# An antibody Fv against a Bacteroidota VWA domain-containing protein

The target was a VWA domain-containing protein from Bacteroidota, possibly just one domain of it. The binding site spanned a helix, several strands and their neighbouring loops.

Target sequence: MRIILLLADTQGWLNEMGSQVIHSIQTAAKKLFSNKTYRLSVTAFAHIIERHYYKTLRHPGTGKFDVSLSEILQLIKDAATIDPQPMKGSVYFKRSLALSTAIGINKNGESSHTLTVISDEAGNIITAYPE

Starting antibody: VH: QVQLQESGPGLVAPSQSLSITCTVSGFSLTKYSVNWVRQPPGKGLEWLGMISLNGETSYNSALKSRLSISKDNSKSQVFLKMNSLHTDDTARYYCARPAPADRDYWGQGTTVTVSS VL: DIVLTQSPASLSASVGETVTITCRASGNDFEFIAWYQQKQGKSPQLLVYYADILADGVPSRFSGSGSGTQYSLKINSLQPDDFGSYYCQHTLHSFTFGGGTKLEIK

Here is the predicted structure of the unmutated complex.
């Protein structure tokens, strides 16, 4: 019962969020925030929500945020202060932000206090999740 | 503004070596990787290899034995060398700062013809 | 190296139609996939990366999707400027391209 209610809520809410975000792009820049070394596009944020928000069920077995969308956005902004570390064998970079409060569950189903943000060489954010 | 420009020999005989220089501007080779891609006439794109910001190289495994990529950070130049050329190596050769970047930058490419 | 099987190899469509191009991987972990557009006589340009994130300046009528080994590029409401060739690419390790799809005006 709880899972069925989440599916219905998540799908309707996700559709409305996508529409509102697209309208915002039409009237403003395509970034939710941006500087020369760290930035988040609207579609990258939609990617994060589709895969890593607790109300979405399309990608089971991934880390899931259980905080609000505005809190997720703020957490990602807060990780700007973390020095990115190159991921061996790739062109991607990783930031890990340790937090005092839980932000969701990791892919193993454990309560997580760590935000991970993945970016490219230019600082474009690819994804983010509780690890 | 970011630019990449390839400079190559045009025509090369089979069994010889190909050398192409990519000259970049608007960014530092110590901060970004550069990739080499080729496209035979009328055919698709083929990734050849890359050199990372720290000088590490990676190559297409089918071509690895014939390829060498190097760079000179102070001259803003990346070098591609390919040995033992075949006529099938006839292609347009590109250097690029491509995906996963938010805005890829490609050179215009240089055509290399391998013919007797 | 990862093999990317792209289909169809060619496709004819009219302005205003919606088309879908597919890319199938020989392995898993394929969210590291990009889509490129190449117009006749031009260098390729990035459209989509990490399966479904739009590159800067790309119109929202382009969208990427997929999971596992199957990925797609969808183009809604085709414009005259959309005709050309499209390529998928693995972007984590081997950077392999798919074979390409030529999109022609009907």
């Amino acid at each position: 019962m709880r899972i069925i209610l989440l599916l219905a809520d998540t799908q309707g809410w996700l559709n409305e969020m996508g529409s509102q975000v697209i309208h915002s792009i039409q009237t403003a820049a395509k970034k939710l925030f941006s500087n020369k070394t760290y930035r988040l596009s609207v579609t990258a944020f939609a990617h994060i929500i589709e895969r890593h928000y607790y109300k979405t069920l399309r990608h089971p077995g991934t880390g899931k945020f259980d905080v609000s969308l505005s809190e997720i956005l703020q957490l990602i902004k807060d990780a700007a202060t973390i020095d990115p570390q190159p991921m061996k064998g790739s062109v991607y970079f990783k930031r890990s932000l340790a937090l005092s409060t839980a932000i969701g569950i990791n892919k193993n189903g454990e309560s997580s206090h760590t935000l991970t943000v993945i970016s490219d060489e230019a600082g474009n954010i690819i994804t983010a999740y509780p690890e | 503004q970011v630019q990449l420009q390839e400079s190559g020999p045009g025509l090369v005989a089979p069994s010889q070596s190909l050398s192409i220089t990519c000259t970049v501007s608007g960014f530092s080779l110590t901060k970004y990787s550069v990739n080499w891609v080729r496209q035979p006439p009328g055919k698709g794109l083929e990734w050849l290899g890359m050199i990372s910001l720290n000088g590490e190289t990676s190559y297409n495994s089918a071509l690895k034995s014939r390829l060498s990529i190097s760079k000179d950070n102070s001259k803003s130049q990346v070098f591609l060398k390919m040995n033992s050329l075949h006529t099938d190596d006839t292609a347009r050769y590109y250097c690029a700062r491509p995906a996963p970047a938010d805005r890829d930058y490609w050179g215009q490419g240089t055509t290399v013809t391998v013919s007797s | 190296d990862i093999v990317l099987t792209q289909s169809p190899a060619s496709l004819s469509a009219s302005v205003g139609e919606t088309v879908t191009i597919t890319c199938r991987a020989s392995g898993n972990d394929f969210e590291f996939i990009a889509w490129y557009q190449q117009k006749q006589g031009k260098s390729p340009q990035l459209l989509v990366y990490y399966a479904d994130i739009l590159a800067d300046g790309v119109p929202s009528r382009f969208s990427g999707s997929g999971s596992g080994t199957q990925y797609s590029l969808k183009i809604n409401s085709l414009q005259p400027d959309d005709f050309g060739s499209y390529y998928c690419q693995h972007t984590l390790h081997s950077f392999t391209f798919g074979g390409g799809t030529k999109l022609e005006i009907k």

H: and L: mark the antibody's heavy and light chains, each numbered sequentially, and target residues have no prefix. All structures and binding effects here were computed, and only experiments could confirm them. Each mutant was compared with the parent sequence, the best design up to that point, which stayed in place unless a mutant improved on it.

## CDR-H3 and the helix-facing light chain

H:P98F replaced a CDR-H3 proline that had no consistent target contact. It was predicted to diminish binding. No reliable pose emerged, perhaps because the loop depended on proline's rigidity or lacked room for a phenyl ring.

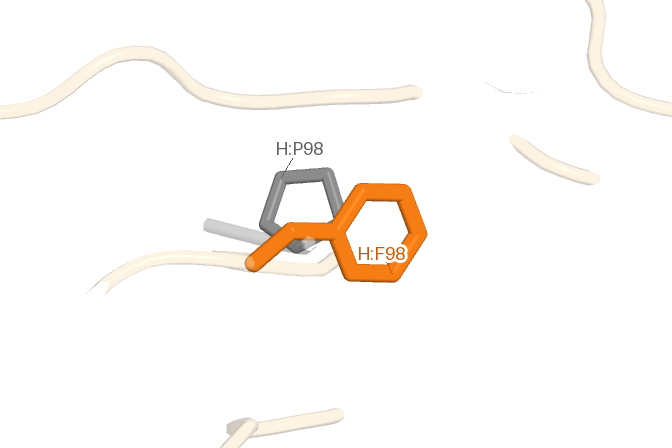
H:P98F, with no target residue close enough to draw; close-ups show the old side chain in gray, the new one in orange and target residues in blue. These views use one predicted model apiece and draw its polar contacts as dashes; the text goes by what most predictions agree on, which may be fewer bonds.

L:D52Q and L:L92F came together. The CDR-L2 aspartate had hydrogen-bonded to H47, close to the like-charged E50, while the CDR-L3 leucine lay against Y92. This mutant was much less likely to bind, by the model, and could not be placed with confidence. Either the lost charge or the added bulk might have been responsible.

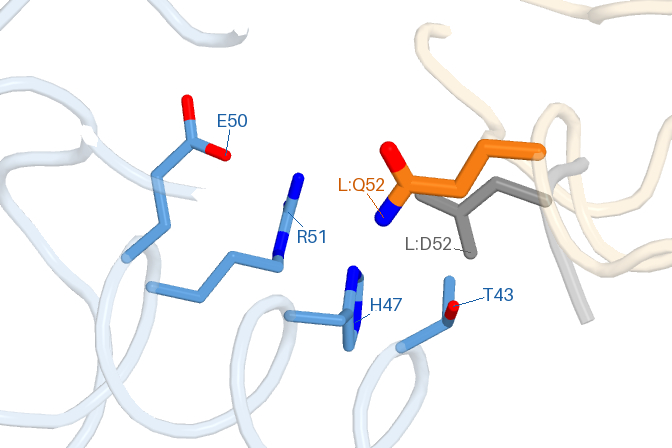
L:D52Q beside T43, H47, E50 and R51.

L:I53W enlarged a CDR-L2 residue nestled among T43, A44, H47 and I126. The prediction was sharply diminished binding, with no dependable pose. Tryptophan was probably too large for the space between helix and strand.

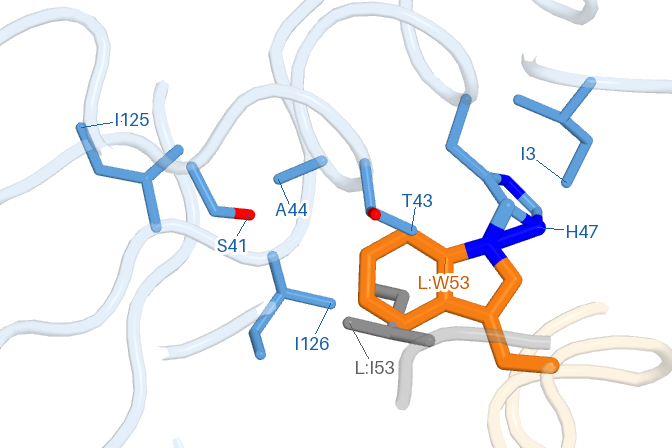
L:I53W among target residues including T43, A44, H47 and I126.

## The G89 loop and R51

H:S58Y changed a CDR-H2 serine without a stable contact, and L:E31D shortened a CDR-L1 glutamate salt-bridged to R51. The pair was predicted to boost binding and became the parent sequence. H:Y58 rested on G89 and hydrogen-bonded to its backbone, which glycine leaves unusually accessible. L:D31 kept the salt bridge and also touched H47. Both replacements looked plausible, but neither was tested alone.

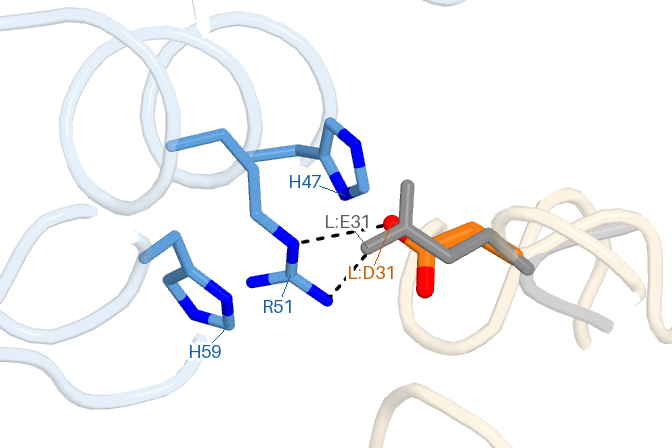
L:E31D with H47, R51 and H59.

## Aromatic contacts at Y92 and E121

In the next mutant, L:F32R replaced the CDR-L1 ring lying against Y92, and L:L54W replaced a CDR-L2 leucine that touched T43 and hydrogen-bonded to it through the backbone. By the model, binding became far less likely. The pose was uncertain; a charge in an aromatic contact or crowding near T43 could each have been the cause.

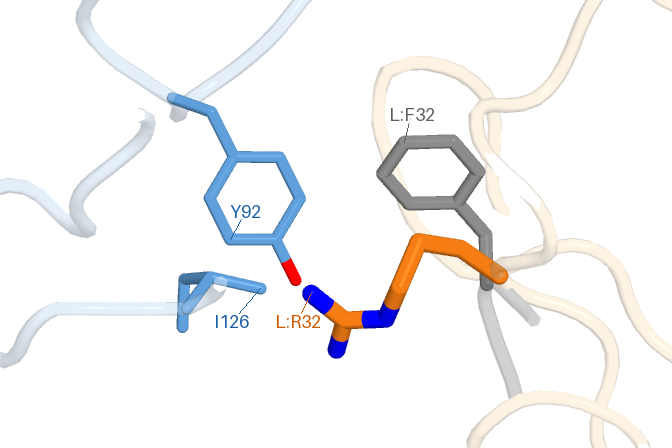
L:F32R near Y92 and I126.

H:Y32H altered a CDR-H1 tyrosine resting on E121 and A122, while H:D102N neutralized a CDR-H3 aspartate touching N124. Together they were predicted to diminish binding greatly. No trustworthy pose resulted. Histidine's smaller ring may have covered the loop poorly, though this mutant could not separate the two effects.

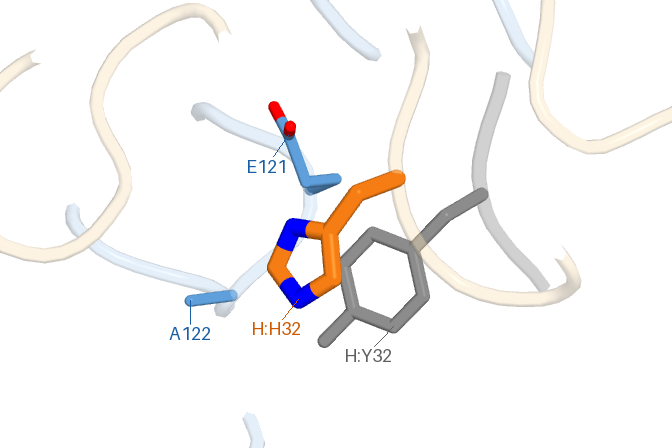
H:Y32H next to E121 and A122.

L:F32Y added only a hydroxyl to the ring against Y92. The mutant was far less likely to bind, by the model, and its placement was unresolved. The hydroxyl may have been forced into a snug, nonpolar spot without a hydrogen-bond partner.

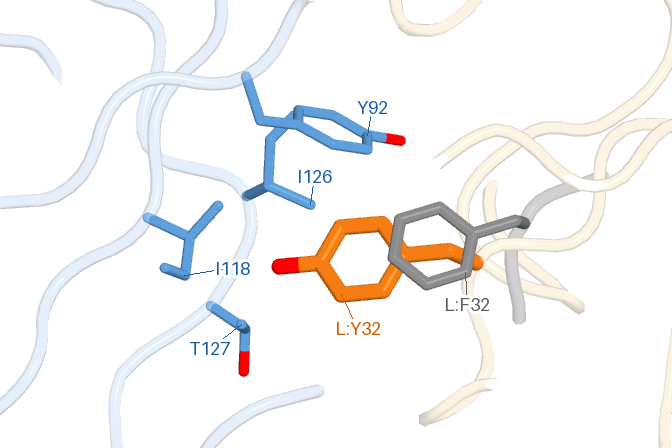
L:F32Y with Y92, I118, I126 and T127.

## Polar contacts at N124, E121 and R51

H:D102N was then tried alone, again at the aspartate touching N124. Predicted binding diminished, though less than with H:Y32H included, suggesting that the histidine had carried its own cost. Asparagine still touched N124, but L:D31 lost H47 and L:L54 lost its hydrogen bond to T43. The negative charge may have mattered, although the local contacts did not explain why.

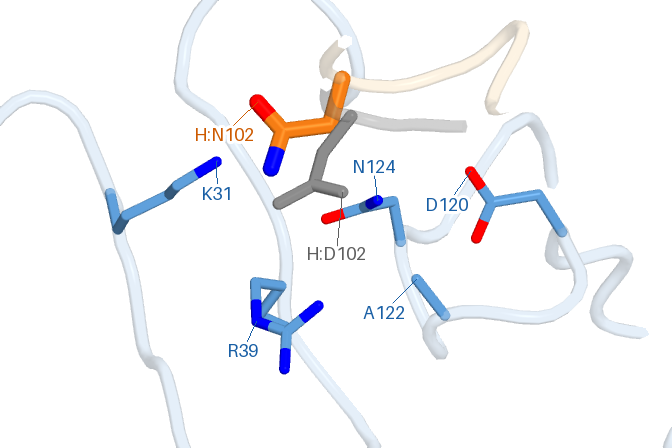
H:D102N with the target's K31, R39, D120, A122 and N124.

H:S33G removed the side chain of a CDR-H1 serine that hydrogen-bonded to E121 through both hydroxyl and backbone. Alongside it, L:D31T replaced the aspartate that touched H47 and paired with R51. The model made this mutant much less likely to bind and found no convincing pose. Each replacement removed a polar partner for a charged target residue, so either could have contributed.

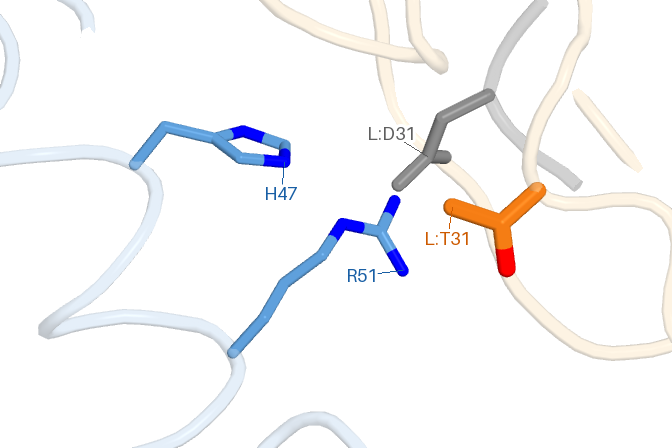
L:D31T facing H47 and R51.

H:S33H and L:L54H put histidines in place of the serine bonded to E121 and the leucine against T43. A large drop in binding was predicted. In a shifted pose, H:H33 lay on V91 without the E121 bonds, and L:H54 had no lasting contact. Losing these anchors probably outweighed new contacts with P86, K88 and T62.

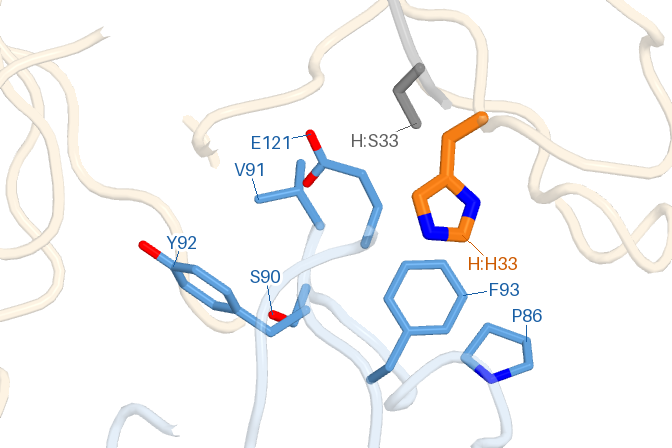
H:S33H among P86, S90, V91, Y92, F93 and E121.

## The K88–S90 loop and the E121 edge

H:Y58K replaced the tyrosine bonded to G89, and L:F32Y revisited the ring against Y92. This combination was predicted to diminish binding severely. The pose moved: H:K58 touched G89 without the hydrogen bond, L:Y32 still met Y92, and L:I53 left T43 and A44. Since L:F32Y had fared poorly alone, the lysine's share was unclear.

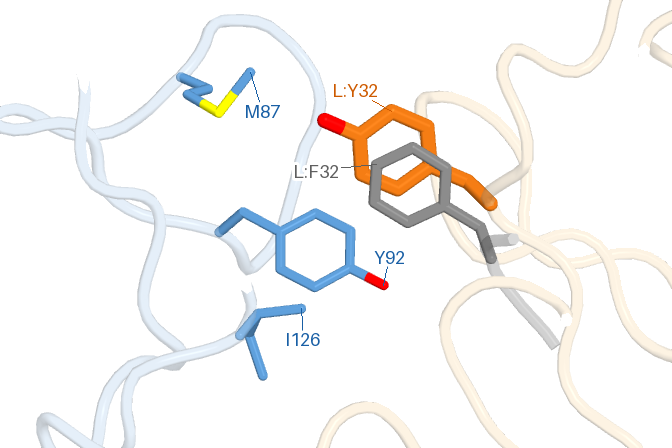
L:F32Y beside M87, Y92 and I126.

H:A99S changed a CDR-H3 alanine with no regular target contact. It came with L:H93N, at a CDR-L3 histidine that touched G89 and bonded to its backbone through both side chain and main chain. The mutant was more likely to bind, by the model, and became the parent sequence. The pose shifted, with L:N93 forming backbone-to-backbone bonds to K88 and G89, H:Y58 reaching K88 and L:F32 reaching M87, while some helix contacts lapsed. The smaller asparagine may have let the loops pair more closely. H:S99 still made no steady contact, but an indirect contribution could not be excluded.

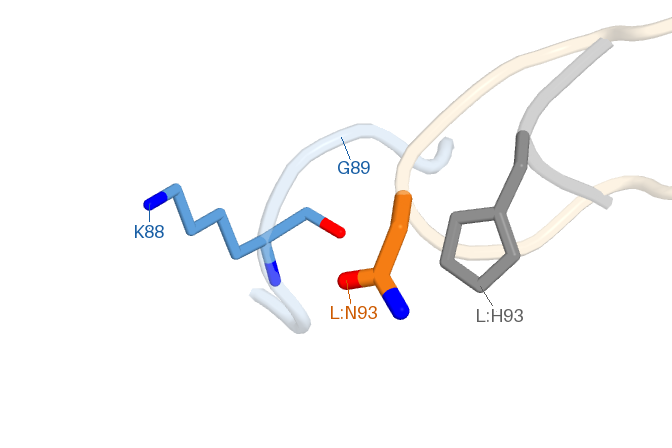
L:H93N alongside K88 and G89.

L:S94G trimmed the neighbouring serine, whose backbone bonded to that of G89. It was predicted to boost binding and was carried forward. The bond remained, while H:Y32 lost E121 and H:P100 lost V91 and D120, so the contacts did not explain the gain. Glycine may have eased the backbone geometry needed for pairing.

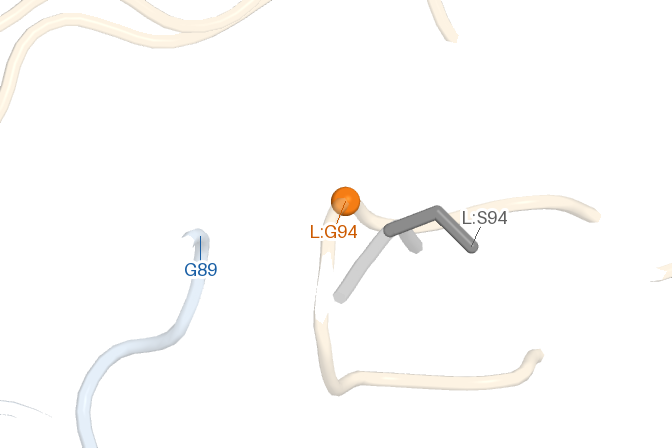
L:S94G opposite G89.

H:K31R changed a CDR-H1 lysine that only grazed E121, and L:F95H replaced a CDR-L3 ring resting on S90. Binding was less likely, by the model. The arginine stayed marginal, while L:H95 hydrogen-bonded to the G89 backbone and L:N93 and L:G94 lost their backbone pairing. The histidine may have competed for the same loop.

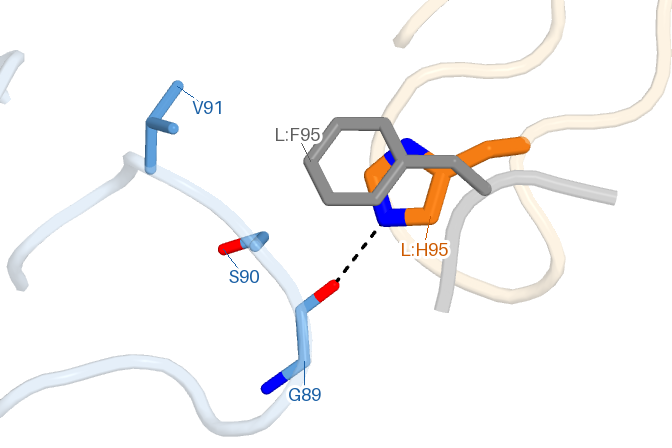
L:F95H with G89, S90 and V91.

H:K31R was also tested alone, at the same lysine skimming E121. Predicted binding was essentially unchanged, and the parent sequence stayed. Arginine also scarcely reached E121, which pointed to L:F95H as the likely cause of the previous loss.

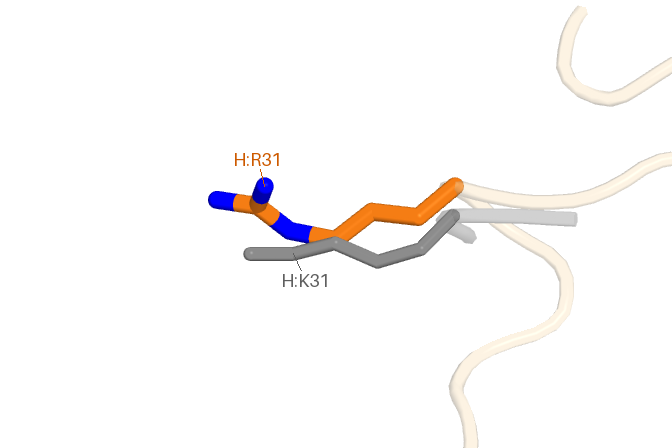
H:K31R, with no target residue near enough to be drawn.

## What the target wants from a binder

The best design combined H:S58Y, H:A99S, L:E31D, L:H93N and L:S94G. By the model, it was far more likely to bind than the starting antibody, and its interface was confidently predicted.

Final antibody: VH: QVQLQESGPGLVAPSQSLSITCTVSGFSLTKYSVNWVRQPPGKGLEWLGMISLNGETYYNSALKSRLSISKDNSKSQVFLKMNSLHTDDTARYYCARPSPADRDYWGQGTTVTVSS VL: DIVLTQSPASLSASVGETVTITCRASGNDFDFIAWYQQKQGKSPQLLVYYADILADGVPSRFSGSGSGTQYSLKINSLQPDDFGSYYCQHTLNGFTFGGGTKLEIK

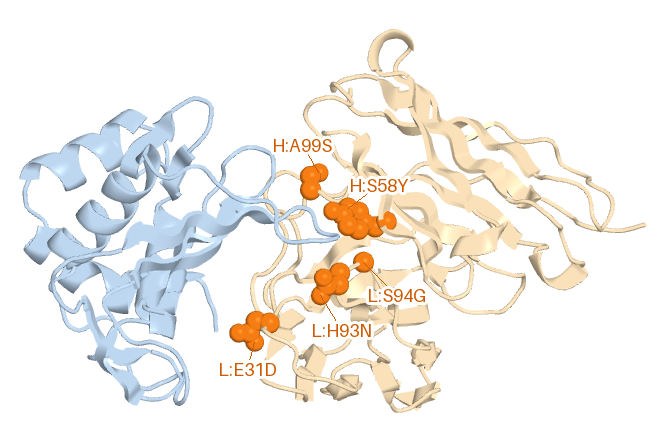
The final complex, with the target in pale blue, the binder in pale orange and side chains that differ from the start as orange spheres.

The predictions favored close backbone pairing with K88 and G89, using asparagine at L:93 and glycine at L:94, flanked by tyrosine at H:58 and phenylalanine at L:95. They favored phenylalanine at L:32 against M87 and Y92, and isoleucine at L:53 against H47, with L:Y49 and L:Y50 covering I126. Polar anchors completed the interface: aspartates at L:31 and L:52 for R51, serine at H:33 for E121, and aspartate at H:102 for N124.

The clearest things to avoid were a hydroxyl at L:32, tryptophan at L:53, phenylalanine in place of H:P98 and asparagine at H:102. Histidine at L:95 or H:32 and the loss of H:S33 also looked unfavorable, though these were tested only in pairs.